Mutating an antibody Fv against a GIY-YIG domain-containing protein

The target, a GIY-YIG domain-containing protein from candidate-phyla bacteria: MYYVYILFSKKDGNLYIGYTNDLKRRLREHKSGQSIATRNRLPLLLIHYESYLKWSDAKRREKFLKGGKGRAEFKIQLQDILRELGYKHL

The starting antibody Fv: VH: EVQLVQSGAEVKKPGSSVKVSCKASGGSFRNLFISWVRQAPGQGLEWMGGILIVVDLTNYAQKFQGRVTITADESTSTAYMELSSLRSEDTAVYYCARSVKKGYFWYVDSWGQGTLVTVSS VL: NFMLTQPHSVSESPGKTVTISCTRSSGSIGLNPVYWYQQRPGSAPTTVIYRNYNLFSGVPDRFSGSIDSSSNSASLTISGLKTEDEADYYCQSDVYNFYYTVFGGGTKLTVL

In silico complex, binder last:
Amino acid sequence: MYYVYILFSKKDGNLYIGYTNDLKRRLREHKSGQSIATRNRLPLLLIHYESYLKWSDAKRREKFLKGGKGRAEFKIQLQDILRELGYKHL
Amino acid sequence: EVQLVQSGAEVKKPGSSVKVSCKASGGSFRNLFISWVRQAPGQGLEWMGGILIVVDLTNYAQKFQGRVTITADESTSTAYMELSSLRSEDTAVYYCARSVKKGYFWYVDSWGQGTLVTVSS
Amino acid sequence: NFMLTQPHSVSESPGKTVTISCTRSSGSIGLNPVYWYQQRPGSAPTTVIYRNYNLFSGVPDRFSGSIDSSSNSASLTISGLKTEDEADYYCQSDVYNFYYTVFGGGTKLTVL
């Protein structure tokens, strides 16, 4: 099982989008400051995840969500949580 | 079809602990969020906490922080709530509720039948 | 953090319309989706409305949900009231989805 996930940084008001084969381990790494990409952005909230049977499908989805069309999709679909959190790019 | 089946009623002494089980059937247990909600006699619903099973992420209401522990066992598709240092005020029906994710949002789609816990001297 | 306040009880005759309010104490009612649950005596709650307006599967369309920004409240409306609608009703909001949950105090609906 492979995961694509979205974190919100309460520190900077922006998102982090990643993918992993072990979502539990990866979130522990983020929370504990072991991820270079996010250690200066704590605290982080998990606001969305998706699961895929194939790694290549998860990777394709992560790439899509990082692009303009993917950002437009989750801004609409996650508008309630993003507005609640004060996400700046709505 | 989704069912949540809880363990049976319990009678406890003050100062002891209780552990209530909630066995889920139907669908994927790993993808659930399980909440625990209690209801004292004649009172409203009170959220105690919950667990997002896929990542073992627990959150507790501040009132219960330090006394409640919520866990899940994927091998038996069972969530647990343990409440320690019981008092007479903890006499209540304890419910589990399952939330499912549909696309981008969560909602409760079923509740357990409830477990009466009576704390008496 | 915020509270959700409901009237303690409401009553109305069969065939009529009743509205149960759910007023948010701080922050806009529109910031967090509102859910509604029905609880008959001796039974577990069941979902009626999710995300402000949406009927849960199997719920009659005489039930509806609404949001009113001016009063900072959500409402559950039951038209064509039936004796079987006699129950306790709770509103609820999640904060940051699953980080914590706020329930209203509950409203006893009596059908006379």
């Amino acid at each position: 099982m492979y995961y694509v996930y979205i974190l919100f940084s309460k520190k900077d008001g922006n998102l982090y989008i990643g993918y992993t084969n072990d979502l539990k381990r990866r979130l522990r790494e983020h929370k504990s400051g072991q991820s270079i990409a996010t250690r200066n952005r704590l605290p982080l909230l998990l606001i969305h995840y998706e699961s895929y049977l194939k790694w290549s499908d998860a990777k394709r989805r992560e790439k899509f969500l990082k692009g303009g069309k993917g950002r437009a999709e989750f801004k609409i679909q996650l508008q309630d949580i993003l507005r609640e959190l004060g996400y700046k790019h709505l | 079809e989704v069912q949540l089946v809880q363990s049976g009623a319990e009678v406890k002494k003050p100062g002891s602990s209780v552990k209530v089980s909630c066995k889920a059937s139907g669908g994927s247990f790993r993808n659930l969020f399980i909440s625990w909600v209690r209801q004292a006699p004649g009172q409203g619903l009170e959220w105690m906490g919950g667990i997002l099973i896929v990542v073992d992420l627990t959150n507790y209401a501040q009132k219960f922080q330090g006394r409640v522990t919520i866990t899940a066992d994927e091998s038996t598709s069972t969530a647990y709530m343990e409440l320690s240092s019981l008092r007479s005020e903890d006499t209540a029906v304890y419910y589990c509720a399952r939330s499912v994710k549909k696309g981008y949002f969560w909602y409760v789609d079923s509740w357990g039948q409830g477990t009466l816990v009576t704390v008496s001297s | 953090n915020f509270m959700l306040t409901q009237p303690h009880s409401v009553s109305e005759s069969p065939g009529k319309t009743v509205t149960i309010s759910c007023t948010r104490s701080s922050g806009s009612i529109g910031l967090n989706p509102v859910y509604w649950y029905q609880q008959r005596p001796g039974s577990a709650p069941t979902t009626v409305i999710y995300r402000n307006y949406n009927l849960f599967s199997g719920v009659p369309d005489r039930f509806s949900g609404s949001i009113d920004s001016s009063s900072n409240s959500a409402s559950l409306t039951i038209s064509g009231l039936k004796t079987e609608d006699e129950a306790d009703y709770y509103c609820q909001s999640d904060v940051y989805n699953f980080y914590y949950t706020v329930f209203g105090g509950g409203t006893k609906l009596t059908v006379l």

The site spans a strand (Leu45 to Glu50), nearby Tyr3, and helices bearing Leu23 to Leu27, Arg61 and Glu73 to Leu85. Antibody residues carry H: or L: for the heavy or light chain, target residues have no prefix, and numbering is sequential along each chain. All structures and binding effects are computed, not measured, and may be mistaken.

1. Should I expect H:Y104E with L:V95Y to boost binding? No, expect a steep decline. In the parent sequence, H:Tyr104 nestles among His48, Glu73, Phe74, Gln77 and Leu78 and hydrogen-bonds to Arg61 and Glu73, while L:Val95 grazes Glu84. The design cannot be placed reliably on the target. A carboxylate probably suits that partly hydrophobic pocket poorly, though either mutation could contribute.

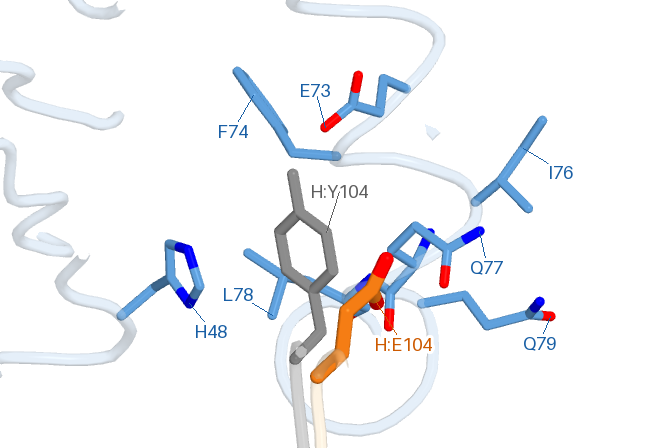
H:Y104E is overlaid on the parent pose near His48, Glu73 and Phe74, with the old side chain gray, the new orange and target residues blue. Throughout, dashed lines are the polar contacts of just the one model drawn; some don't hold up in repeat predictions, and the text doesn't count them.

2. Can L:Y96H with L:Y99F be regarded as beneficial? No, the pair is predicted to be inconsequential, and is not kept. L:His96 retains the backbone hydrogen bond to Glu84 and trades packing against Glu84 and Leu85 for another bond to Glu84. L:Phe99 leaves Leu45 and only brushes Leu46. The added bond may offset the lost packing.

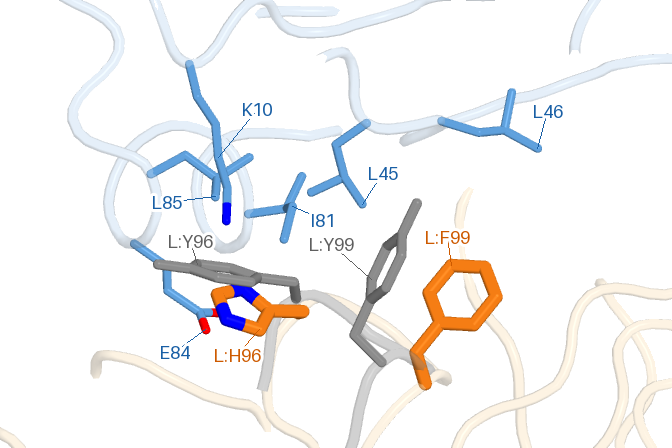
L:Y96H and L:Y99F appear with Leu45, Leu46, Glu84 and Leu85.

3. True or false: combining H:V54I, H:Y104Q, L:Y96F and L:Y99V strengthens binding. False; predicted binding gets much weaker. The parent residues touch Tyr3, Leu23 and Tyr49 (H:Val54), the Phe74 pocket (H:Tyr104), Glu84 and Leu85 (L:Tyr96), and Leu45 (L:Tyr99). No dependable pose emerges, so the loss of aromatic rings is only a suspect.

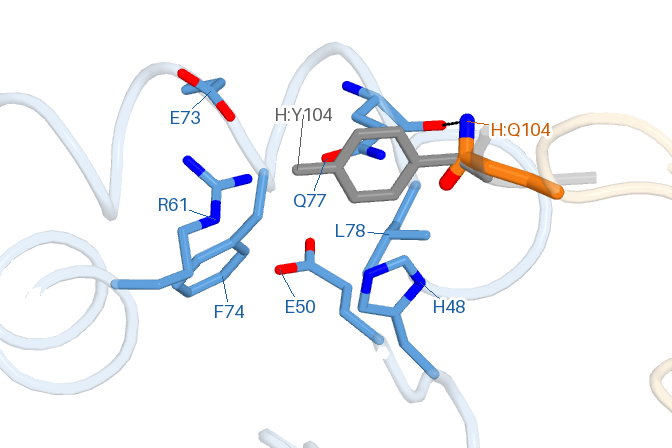
H:Y104Q is shown among His48, Arg61, Glu73 and Phe74.

4. What does H:V55A with L:F98N do to binding? It weakens modelled binding. H:Val55 rests against Leu23, Lys24 and Leu27, which the shorter alanine scarcely reaches, and L:Asn98 loses a faint contact with Leu46. H:Leu57 gains packing on Leu46, but the L:Arg51 salt bridge to Asp80 and the hold of L:Tyr96 on Glu84 disappear.

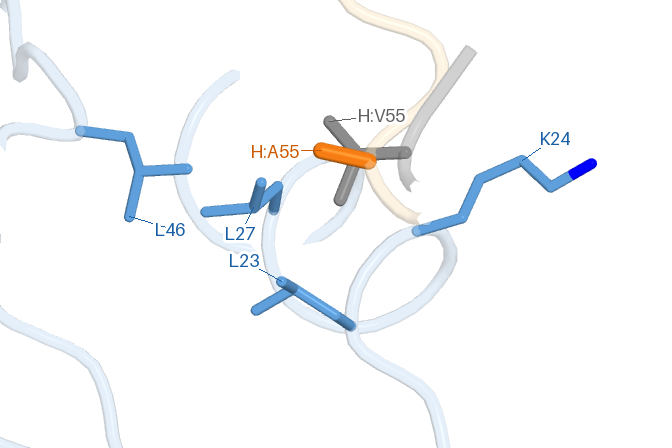
H:V55A is drawn with Leu23, Lys24, Leu27 and Leu46.

5. Is the set L:S28R, L:G30N, L:P33N and L:Y96I harmful or helpful? Helpful, the prediction suggests, and this design becomes the parent sequence. L:Ile96 gives up tyrosine's contacts with Glu84 and lies against Ile81 and Leu85, plausibly a better hydrophobic match. The other new residues touch little or nothing, though their share cannot be separated. The gain comes despite losing the L:Asn32 hydrogen bond to Glu84 and the L:Arg51 salt bridge to Asp80.

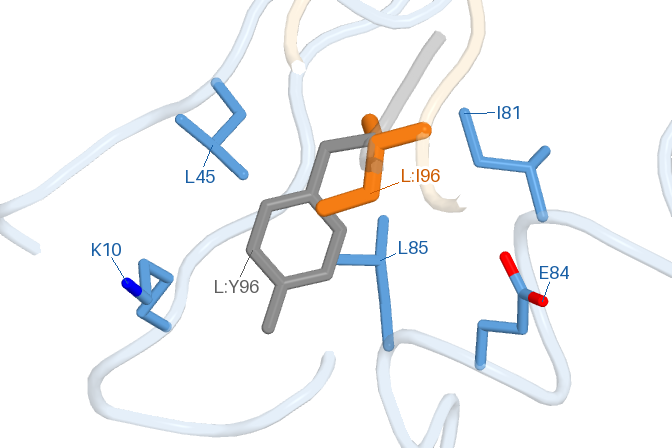
L:Y96I appears beside Ile81, Glu84 and Leu85.

6. Should I expect L:N32K to boost binding? Yes, a boost is predicted, and the mutation is carried forward. Both asparagine and lysine merely graze Asp80, so the contacts do not explain it. A positive charge may be welcome near acidic Asp80 and Glu84.

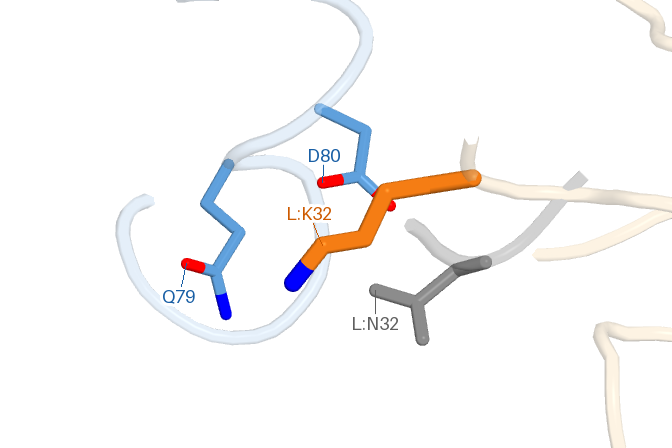
L:N32K is shown with Gln79 and Asp80.

7. Can H:D56T, H:F105D, L:N97Y and L:Y99F together be regarded as beneficial? No, they are computed to be highly detrimental. H:Thr56 replaces a salt bridge to Lys24 with a hydrogen bond, H:Asp105 loses the packing against Gln77, and L:Tyr97 loses that against Ile81. L:Phe99 still meets Leu45 but lacks the hydrogen bond that tyrosine now makes to the Leu46 backbone. The L:Arg24 salt bridge to Glu84 and the L:Ile96 contact with Leu85 also go, suggesting cumulative damage.

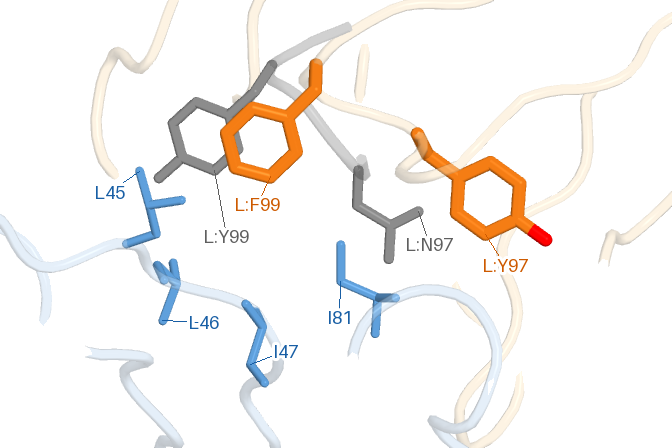
L:N97Y and L:Y99F are drawn with Leu45, Leu46, Ile47 and Ile81.

8. True or false: H:Y104F, H:V108T, L:N33Y and L:V95I jointly strengthen binding. False; modelled binding falls sharply. Phenylalanine keeps the ring of H:Tyr104 but has no hydroxyl to offer Arg61 and Glu73, which may matter. In the parent sequence, L:Val95 leans on Glu84, L:Asn33 skims Asp80 and H:Val108 makes no lasting contact. The new pose is too uncertain to assign blame.

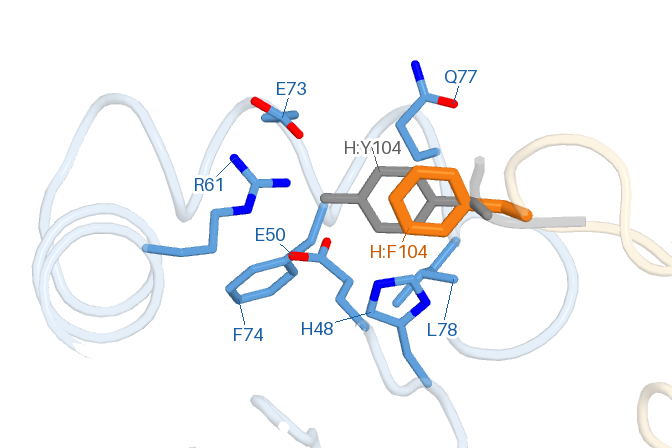
H:Y104F appears with Arg61, Glu73, Phe74 and Leu78.

9. What do H:R30K, H:D56E, H:Y104V and L:Y99L do to binding? They are predicted to weaken it greatly. The first two preserve the charges near Tyr3 and Lys24, whereas the others remove rings and hydroxyls from the Phe74 pocket and the strand at Leu45. Those seem the costlier changes, but there is no trustworthy pose to check.

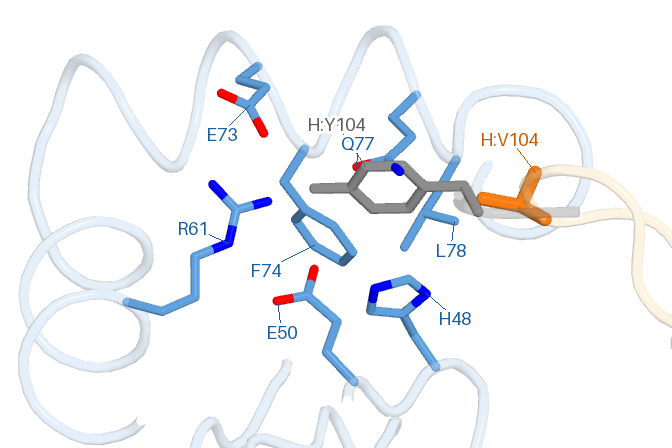
H:Y104V is shown with His48, Phe74, Gln77 and Leu78.

10. Is the set L:N30S, L:K32N, L:N54E and L:N97P harmful or helpful? Harmful, according to the prediction. Contacts change little: L:Ser30 and L:Asn32 still brush Asp80, L:Glu54 makes no steady contact, and L:Pro97 keeps the packing against Ile81. Undoing the favorable L:N32K probably contributes, and extra negative charge may sit poorly with the acidic helix face.

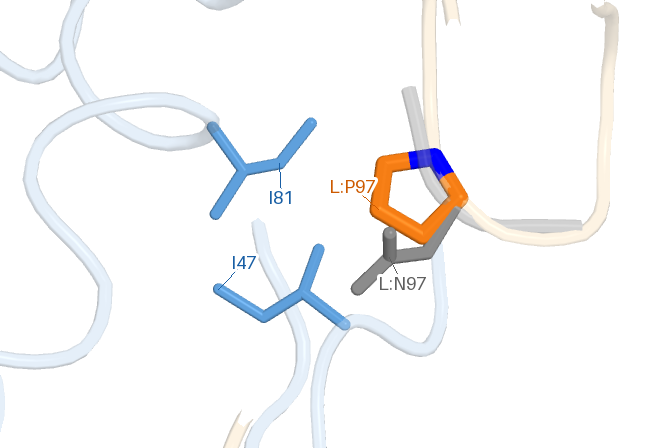
L:N97P is drawn beside Ile47 and Ile81.

11. Should I expect H:Y104I to boost binding? No, expect a large decline. With nothing else changed, the antibody loses its well-defined pose. Isoleucine is hydrophobic, but presumably can neither fill the pocket as a flat ring does nor replace the hydrogen bonds to Arg61 and Glu73.

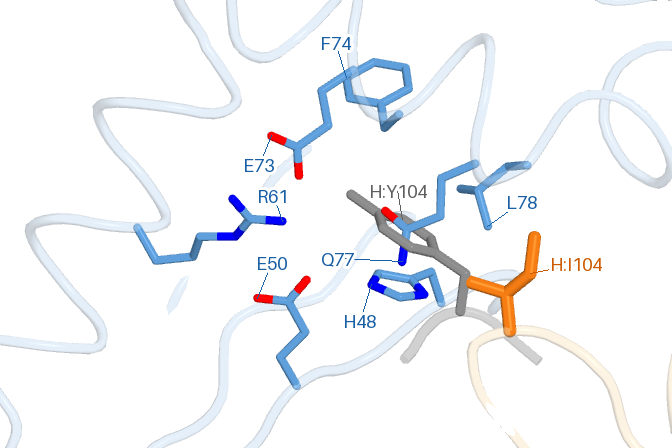
H:Y104I appears among His48, Arg61, Glu73 and Phe74.

12. Can H:Y104N be regarded as beneficial for engaging the target? No, it is predicted to be severely detrimental. Again no convincing pose results. Asparagine can form hydrogen bonds, yet is probably too short to reach tyrosine's partners or cover Phe74 and Leu78.

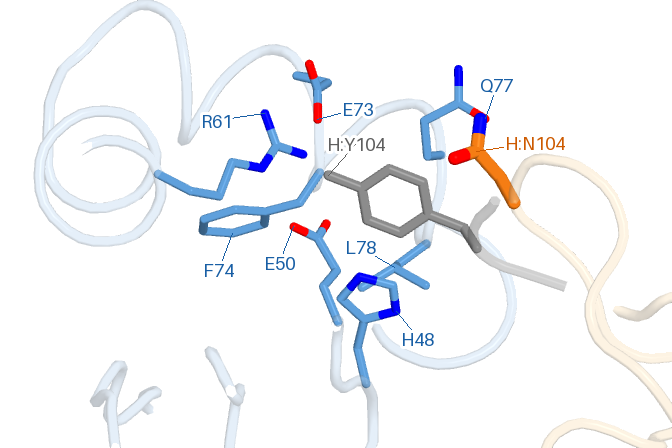
H:Y104N is overlaid on the parent pose near Arg61, Glu73, Phe74 and Leu78.

13. True or false: L:Y99V strengthens binding. False; computed binding gets far weaker. L:Tyr99 lies against Leu45 and hydrogen-bonds to the Leu46 backbone, whereas valine keeps no stable contact, apparently lacking the reach. New packing between L:Leu31 and Arg83 does not compensate.

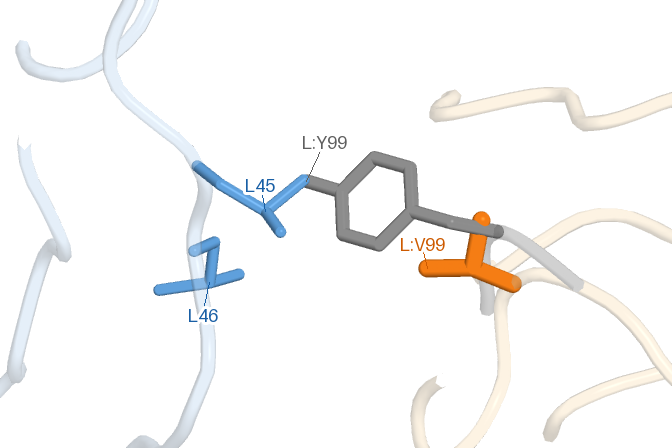
L:Y99V is shown beside Leu45 and Leu46.

14. What does H:V54I with L:L31V do to binding? It strengthens predicted binding, and both mutations join the parent sequence. H:Ile54 meets Tyr3 and Tyr49, just as valine does. Unlike the unengaged leucine, L:Val31 sits against Gln79 and forms a backbone hydrogen bond to Asp80, while H:Asp56 loses its salt bridge to Lys24. The smaller L:Val31 may let its loop settle closer, but neither mutation is tested alone.

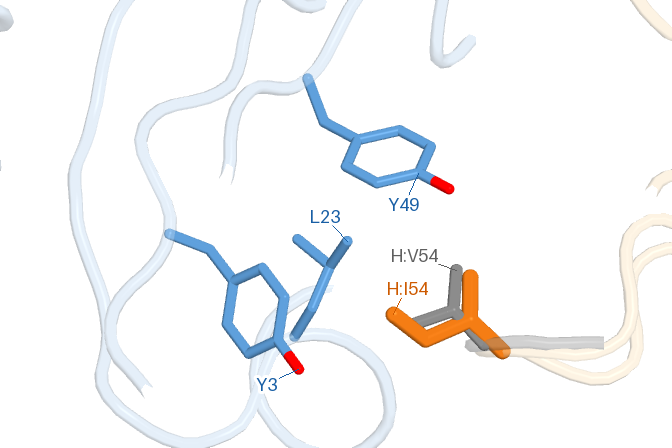
H:V54I is drawn with Tyr3, Leu23 and Tyr49.

15. Is the set H:I54F, H:K101I, H:F105L and L:Y99I harmful or helpful? Very harmful, the prediction indicates. In the parent sequence, H:Lys101 and L:Tyr99 hydrogen-bond to the strand backbone at Tyr49 and Leu46, which isoleucine side chains cannot do. H:Phe54 might crowd Tyr3 and Tyr49, and H:Leu105 offers Gln77 no ring. Without a credible pose, these remain guesses.

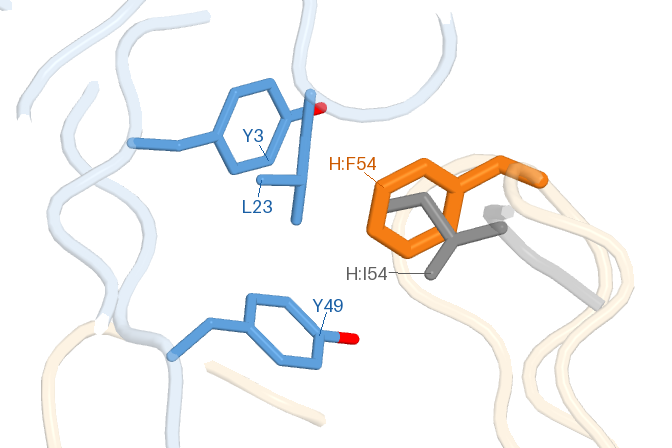
H:I54F appears with Tyr3, Leu23 and Tyr49.

16. Should I expect H:D56Y, H:Y104H, L:N97I and L:Y99M to boost binding? No, expect a major drop. H:Asp56 now hardly touches Lys24, but L:Asn97 rests on Ile81 and both tyrosines are well engaged. The design finds no reliable placement. Histidine's smaller ring may not span the pocket, and methionine lacks a hydroxyl for Leu46.

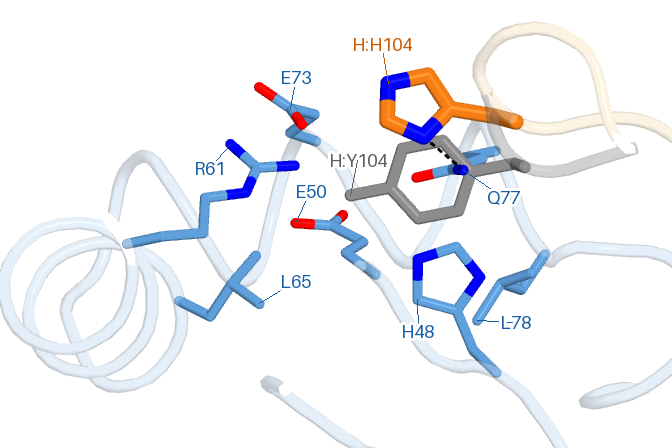
H:Y104H is shown with His48, Arg61, Glu73 and Leu78.

17. Can L:V31N be regarded as beneficial? No, it is modelled as detrimental. Asparagine preserves the backbone hydrogen bond to Asp80 but loses valine's packing against Gln79, suggesting that this small nonpolar contact matters.

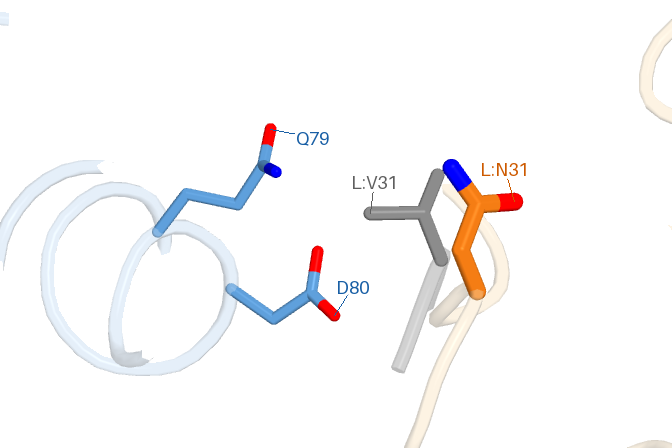
L:V31N is drawn beside Gln79 and Asp80.

Design 14 is the best overall and is predicted to bind far better than the start. It carries H:V54I, L:S28R, L:G30N, L:L31V, L:N32K, L:P33N and L:Y96I.

Its sequence: VH: EVQLVQSGAEVKKPGSSVKVSCKASGGSFRNLFISWVRQAPGQGLEWMGGILIIVDLTNYAQKFQGRVTITADESTSTAYMELSSLRSEDTAVYYCARSVKKGYFWYVDSWGQGTLVTVSS VL: NFMLTQPHSVSESPGKTVTISCTRSSGRINVKNVYWYQQRPGSAPTTVIYRNYNLFSGVPDRFSGSIDSSSNSASLTISGLKTEDEADYYCQSDVINFYYTVFGGGTKLTVL

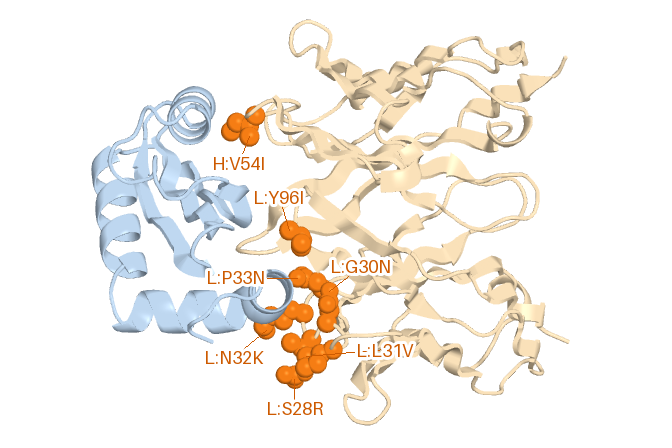
The final complex shows the target in pale blue, the antibody in pale orange and side chains that differ from the start as orange spheres.

The predictions favor H:Tyr104 above all, with its ring against His48, Phe74 and Leu78 and its hydrogen bonds to Arg61 and Glu73. They also favor L:Tyr99 at Leu45 and Leu46, although phenylalanine is tolerated alongside L:Y96H in the starting background. Around these anchors, H:Ile54, H:Lys101 and H:Trp106 meet Tyr49, and H:Val55 covers Leu23 and Leu27. Along the helix from Gln79 to Leu85, the preferred design uses branched hydrophobic L:Val31 and L:Ile96 and positively charged L:Lys32. The salt bridges from H:Asp56 and L:Arg51 appear expendable.

The predictions argue against replacing H:Tyr104, shortening L:Tyr99 to valine or exchanging L:Val31 for polar asparagine. On the weaker evidence of combined mutations, they also discourage shrinking H:Val55 or making H:Phe105 acidic.